Sequence Variants of a Minibinder against the Recombinase RecB

The target was the recombinase RecB from Thermoprotei.

Target sequence: MRFVALYAPSSVQRIIDFVKTVFLFHDYQPIIIKPVGAAAQIGVPEAYKIAYRQKKSLIVLPEINDIIEVLGISEVYYLDERGEEIEINNLKKSSVALVINGGDQEPSKKELLNTRIVRVKGVDSSLPPVGLTAIILYLLSRDTM

Starting binder sequence: MSKEKFEEVAKLFNEKALELIMSGEIPPSEEYIVVVNDPELLERMVKKQAKMSPQFADIAEKL

All structures were predicted, and each substitution's effect was inferred from a computed assessment of the interface rather than measured.

1. The first mutant carried D38E, in a binder loop where Asp38 only grazed the target's Met1, Gln29 and Ser57. The substitution was predicted to be neutral, and the starting design remained the baseline. Glu38 stayed in marginal contact with target Gln29 and Ser57, suggesting that a longer acidic side chain had little to engage. Elsewhere, binder Glu15 gained contact with target Tyr52, and binder Asn14 lost its backbone hydrogen bond to target Tyr48.

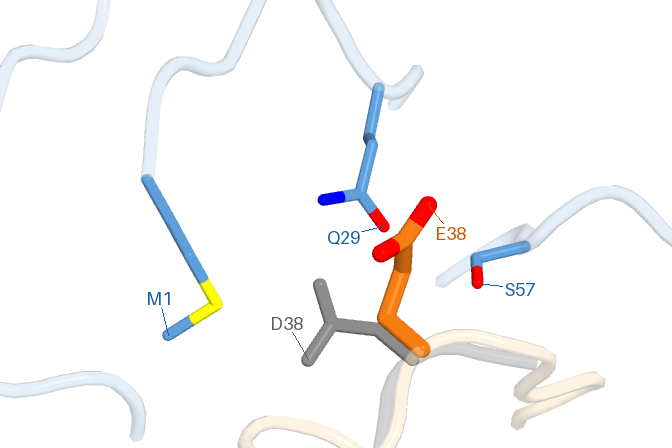
D38E, with the old side chain in gray, the new one in orange, and target Met1, Gln29 and Ser57 in blue. Throughout, dashed lines are the polar contacts of just the one model drawn; only those that persist from model to model count as bonds in the text.

2. N14W replaced Asn14 in the binder's first helix, a residue that rested against target Tyr52 and hydrogen-bonded through its backbone to target Tyr48. The mutant was predicted to bind worse and was set aside. It could not be placed reliably on the target, so no contacts explain the result, although the bulky indole may have been hard to accommodate.

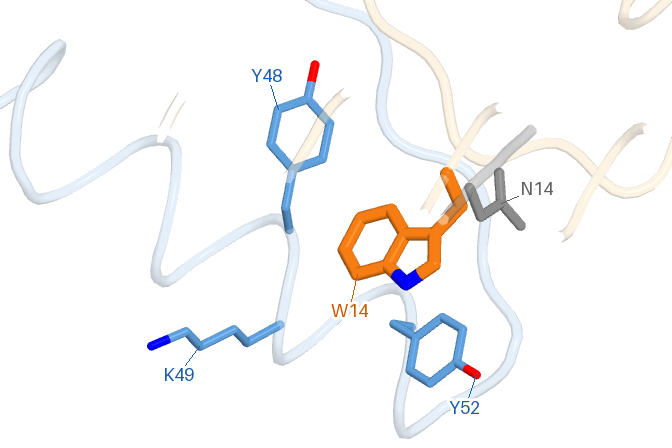
N14W, shown with target Tyr48, Lys49 and Tyr52.

3. E31L altered a binder loop position where glutamate had made no consistent contact with the target. The modelled interface improved greatly, and the mutant became the baseline. Leu31 only brushed target Val60, Leu61 and Pro62, but the binder shifted its pose. Its Ile21 moved from target Pro45 to Ala40, its Leu18 reached target Pro45, and its Asn14 lay against target Tyr48, giving up the hydrogen bond and the contact with Tyr52. Removing a charge beside this nonpolar stretch of the target may have allowed a more favorable seating.

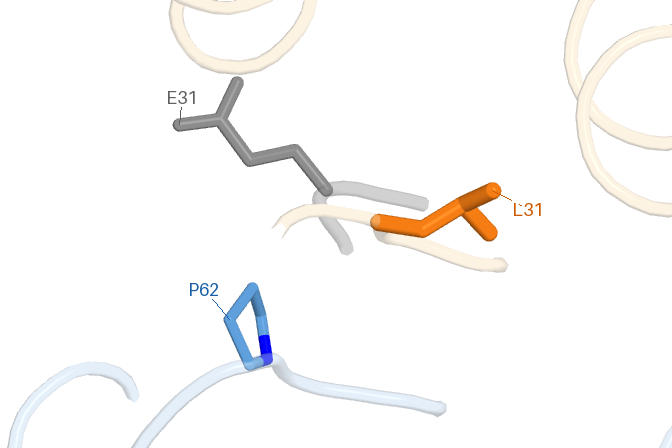
E31L, shown with target Pro62.

4. This mutant combined A10H in the binder's first helix with L41I in its second. Ala10 had no persistent target contact, whereas Leu41 lay against target Val70 and Leu71. Together the substitutions were expected to help, and both were carried forward. His10 likewise found no stable partner, Ile41 contacted target Met1 and Leu71, and binder Val35 gained a backbone hydrogen bond to target Ser57. Repacking around the branched isoleucine is a possible cause, but neither substitution was tested alone, so neither can be given the credit.

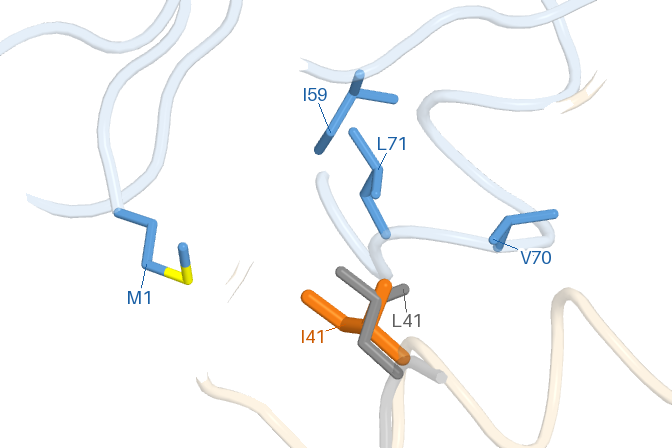
L41I, shown with target Met1, Ile59, Val70 and Leu71.

5. N14G removed the side chain of binder Asn14, which in the baseline lay against target Tyr48. The mutant was superior by the score and became the baseline. Gly14 made only faint contact with that tyrosine, while binder Ile21 gained target Val44 and Pro45, and binder Pro28 gained target Pro35. Binder Leu31 lost packing against target Val60 and Val44, and the hydrogen bond to target Ser57 disappeared. Although glycine usually destabilizes a helix, its small size may have let this one settle more snugly against the target.

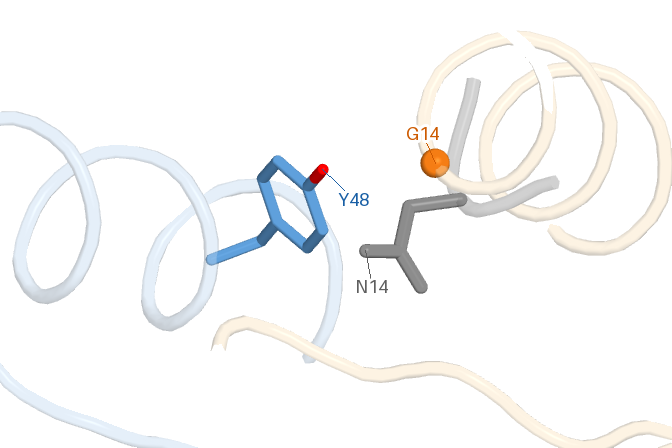
N14G, shown with target Tyr48.

6. L31V shortened the binder loop residue that lightly touched target Val60, Leu61 and Pro62. The substitution was predicted to be deleterious, and leucine was retained. Val31 still grazed target Val60 and Pro62 but no longer Leu61, and binder Ile21 lost target Val44 and Pro45. Nonpolar character alone therefore seemed insufficient, and leucine's longer reach may have helped to position the rest of the binder.

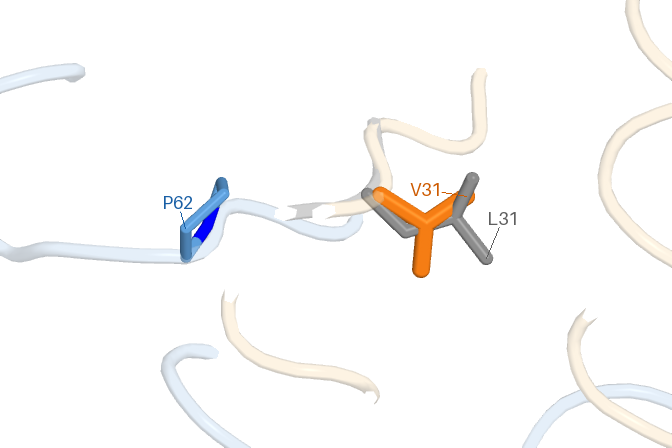
L31V, shown with target Pro62.

7. L31R placed a long, positively charged side chain at the same binder position, where leucine bordered target Val60, Leu61 and Pro62. The modelled interface deteriorated sharply, and the baseline was kept. Arg31 made slight contact with target Val60 and Pro62. Binder Val35 regained its hydrogen bond to target Ser57, but binder Ile21 lost target Ala40 and Val44, and binder Pro28 lost target Pro35. Since glutamate and arginine both fared far worse than leucine, this nonpolar neighborhood probably disfavored charge of either sign.

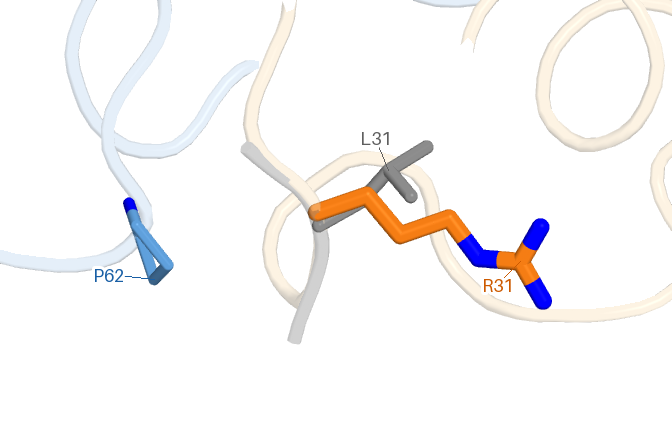
L31R, shown with target Pro62.

8. V35Y fell in the binder's strand, where Val35 nestled against Tyr48, Ala51 and Tyr52 of a target helix and shared a main-chain hydrogen bond with target Leu58. The mutant was predicted to bind far worse and was discarded. Tyr35 kept all these interactions and also reached target Lys56, so the contacts do not account for the loss. One possibility is that a site suited to the compact, strand-favoring valine could accept an aromatic ring only with strain.

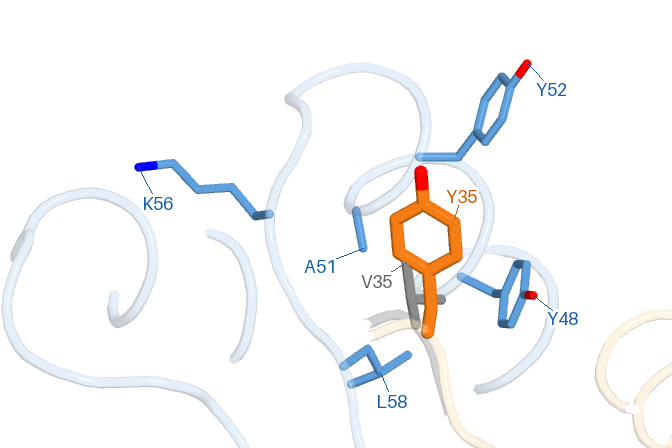
V35Y, shown with target Tyr48, Ala51, Tyr52, Lys56 and Leu58.

9. S29G removed a small polar side chain from a binder loop, where Ser29 skimmed target Pro62. The modelled interface was essentially unchanged, and the substitution was not adopted. Gly29 made the same slight contact, suggesting that the serine hydroxyl contributed little and that added flexibility was tolerated.

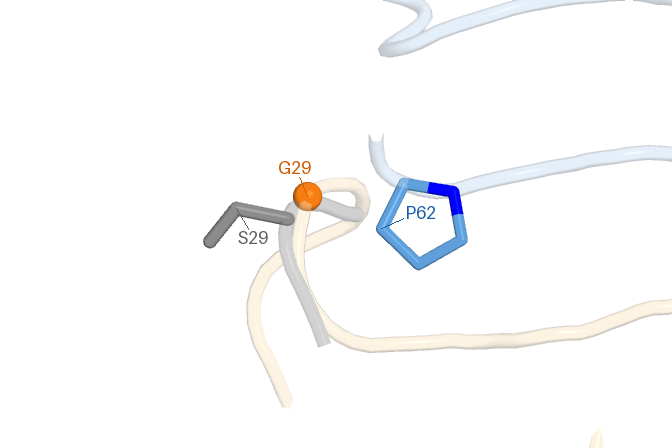
S29G, shown with target Pro62.

10. G14F introduced an aromatic ring into the binder's first helix, where Gly14 scarcely met target Tyr48. The substitution was expected to hurt, so glycine stayed. Phe14 did pack against that tyrosine, binder Ile33 gained a backbone hydrogen bond to it, and binder Pro28 reached target Lys34. However, the binder's Leu18, Ile21 and Val35 lost the target's Tyr48, Pro45 and Ala51, respectively. Taken with the tryptophan and asparagine results, this suggested that bulk here displaced more useful packing nearby.

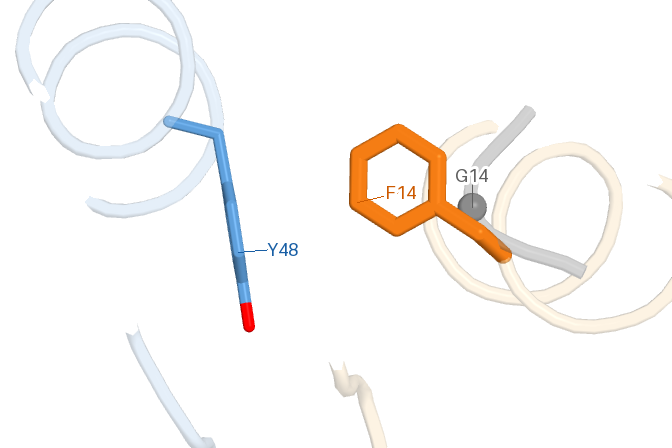
G14F, shown with target Tyr48.

11. R44K exchanged basic residues in the binder's second helix, where Arg44 leaned on target Val70 and hydrogen-bonded to its backbone. The mutant was predicted to bind about as well as the baseline, which was retained. Lys44 preserved the packing without the hydrogen bond, implying that the bond mattered little and that either aliphatic stem could cover the valine.

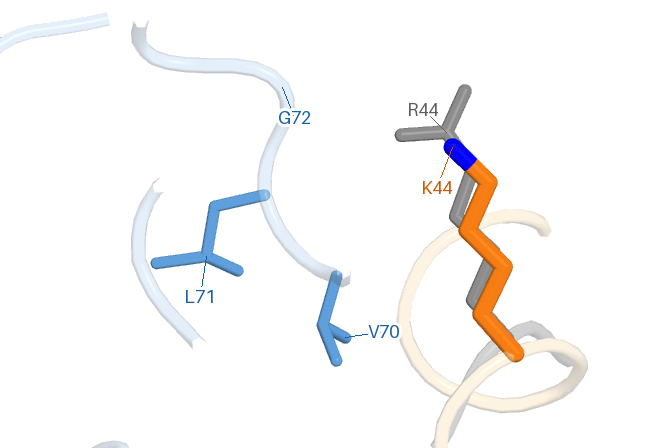
R44K, shown with target Val70, Leu71 and Gly72.

12. Y32F deleted the hydroxyl of binder Tyr32, a loop residue that lay against target Leu61, Pro62 and Asp66 and hydrogen-bonded to the aspartate. The substitution was predicted to be neutral and was not carried forward. Phe32 lost the hydrogen bond, kept the packing and added target Val70. The ring probably supplied most of this position's contribution, although the new contact may also have offset the lost bond.

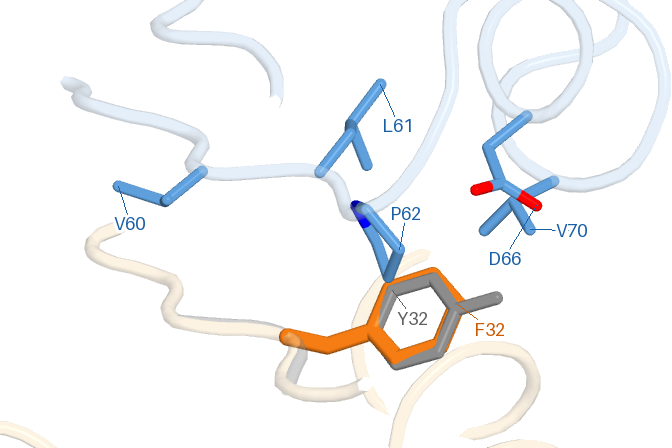
Y32F, shown with target Val60, Leu61, Pro62, Asp66 and Val70.

13. S29D put a negative charge in place of binder Ser29, the loop residue in glancing contact with target Pro62. By the score, the mutant was comparable to the baseline, and serine remained. Asp29 lay against target Lys34, but bringing these opposite charges together gave no evident advantage, perhaps because water competed for both groups.

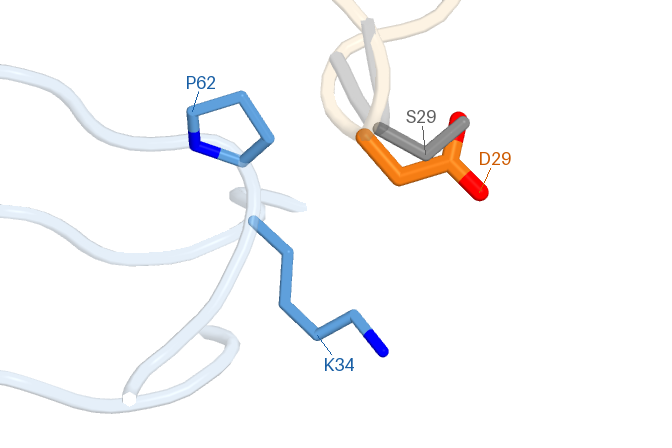
S29D, shown with target Lys34 and Pro62.

14. E30L replaced binder Glu30, which also lay in the loop and just reached target Pro62. The substitution was expected neither to help nor to hurt, and the baseline stood. Leu30 touched the proline just as lightly. The same exchange had mattered greatly at binder position 31, so that benefit probably depended on location rather than on a generally more hydrophobic loop.

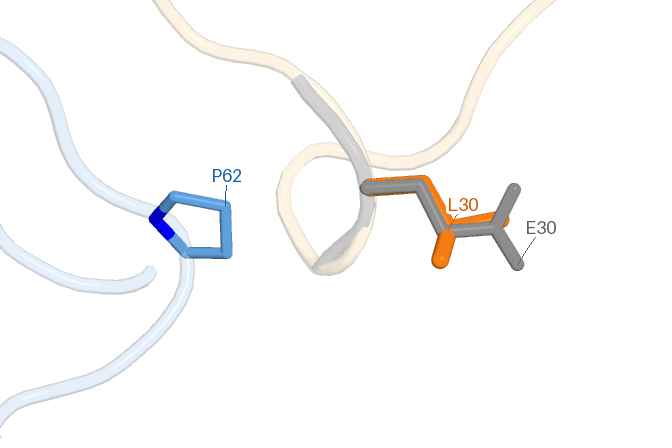
E30L, shown with target Pro62.

15. M45I changed a residue in the binder's second helix that contacted target Ile59, Leu61 and Val70. The mutant was predicted to bind better and became the baseline. Ile45 retained only the contact with target Val70, so the contacts alone do not explain the gain. A shorter, less flexible side chain may have fitted this nonpolar surface more easily than methionine.

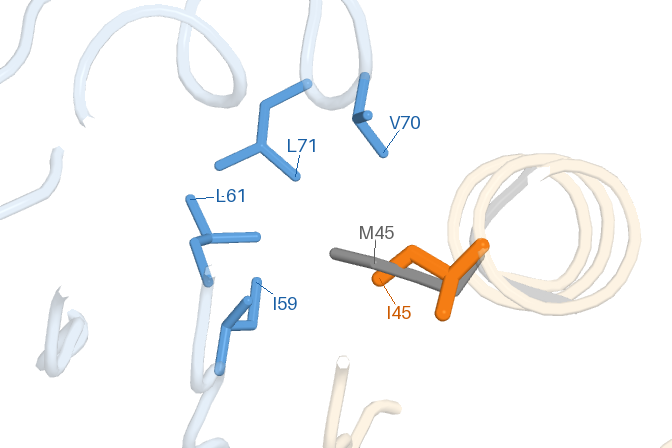
M45I, shown with target Ile59, Leu61, Val70 and Leu71.

16. I21M altered the binder's first helix, where Ile21 sat against Ala40, Val44 and Pro45 on a helical face of the target. The modelled interface neither improved nor deteriorated appreciably, and isoleucine was kept. Met21 held target Ala40 and Val44 but lost Pro45, suggesting that this hydrophobic patch tolerated some variation in side-chain shape.

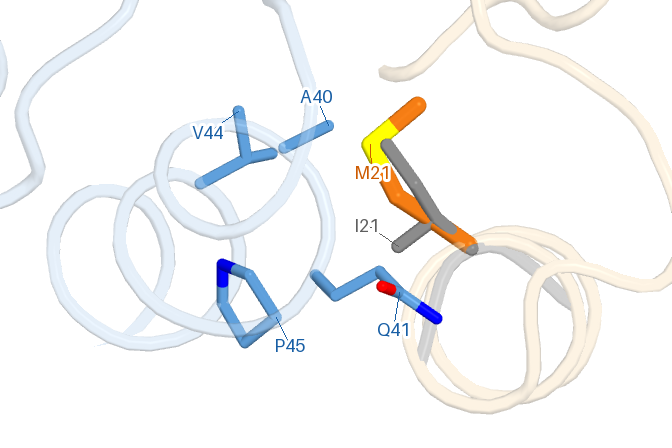
I21M, shown with target Ala40, Gln41, Val44 and Pro45.

17. M22K introduced a positive charge in the same binder helix, where Met22 rested on target Pro45. The predicted effect was neutral, and the baseline was unchanged. Lys22 maintained the proline contact and gained a backbone hydrogen bond to target Gln41. Its methylene groups presumably stood in for methionine while the amino group remained solvated.

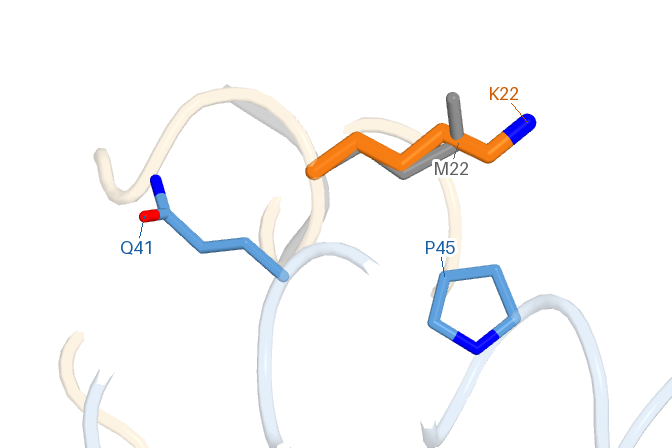
M22K, shown with target Gln41 and Pro45.

The best design overall was mutant 15, which carried A10H, N14G, E31L, L41I and M45I. It was predicted to bind far better than the starting design, and its interface was modelled with confidence.

Final binder sequence: MSKEKFEEVHKLFGEKALELIMSGEIPPSELYIVVVNDPEILERIVKKQAKMSPQFADIAEKL

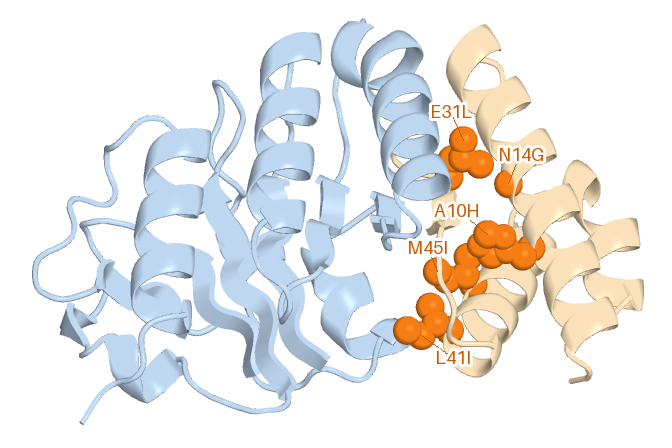
The final complex, with the target in pale blue, the binder in pale orange, and side chains that differ from the start as orange spheres.

Taken together, the predictions favored a binder that paired a short strand with the target and covered the nonpolar surfaces around it. Binder Ile33 and Val35 formed main-chain hydrogen bonds with target Val60 and Leu58, respectively, and both contacted target Tyr48. The binder's Leu18, Ile21, Met22 and Pro28 together covered target Pro35, Ala40, Val44, Pro45 and Tyr48. Binder Tyr32 lay over target Leu61, Pro62 and Asp66, and binder Val36 met target Ile59. From the second helix, Ile41, Arg44 and Ile45 covered target Met1, Val70 and Leu71, while binder Lys48, which was never varied, formed salt bridges with target Asp66 and Glu69.

Within the binder, the predictions favored leucine at position 31, glycine at 14, the compact valine at 35 and isoleucine at 45, whereas Ile41 was supported only jointly with His10. Either aromatic ring tested served at 32, isoleucine or methionine at 21, and side chains with long aliphatic portions at 22 and 44. Substitutions at 29, 30 and 38 made little difference. The features to avoid for predicted binding were, above all, a charge at 31 and tyrosine at 35, followed by the shorter valine at 31 and large aromatic residues at 14.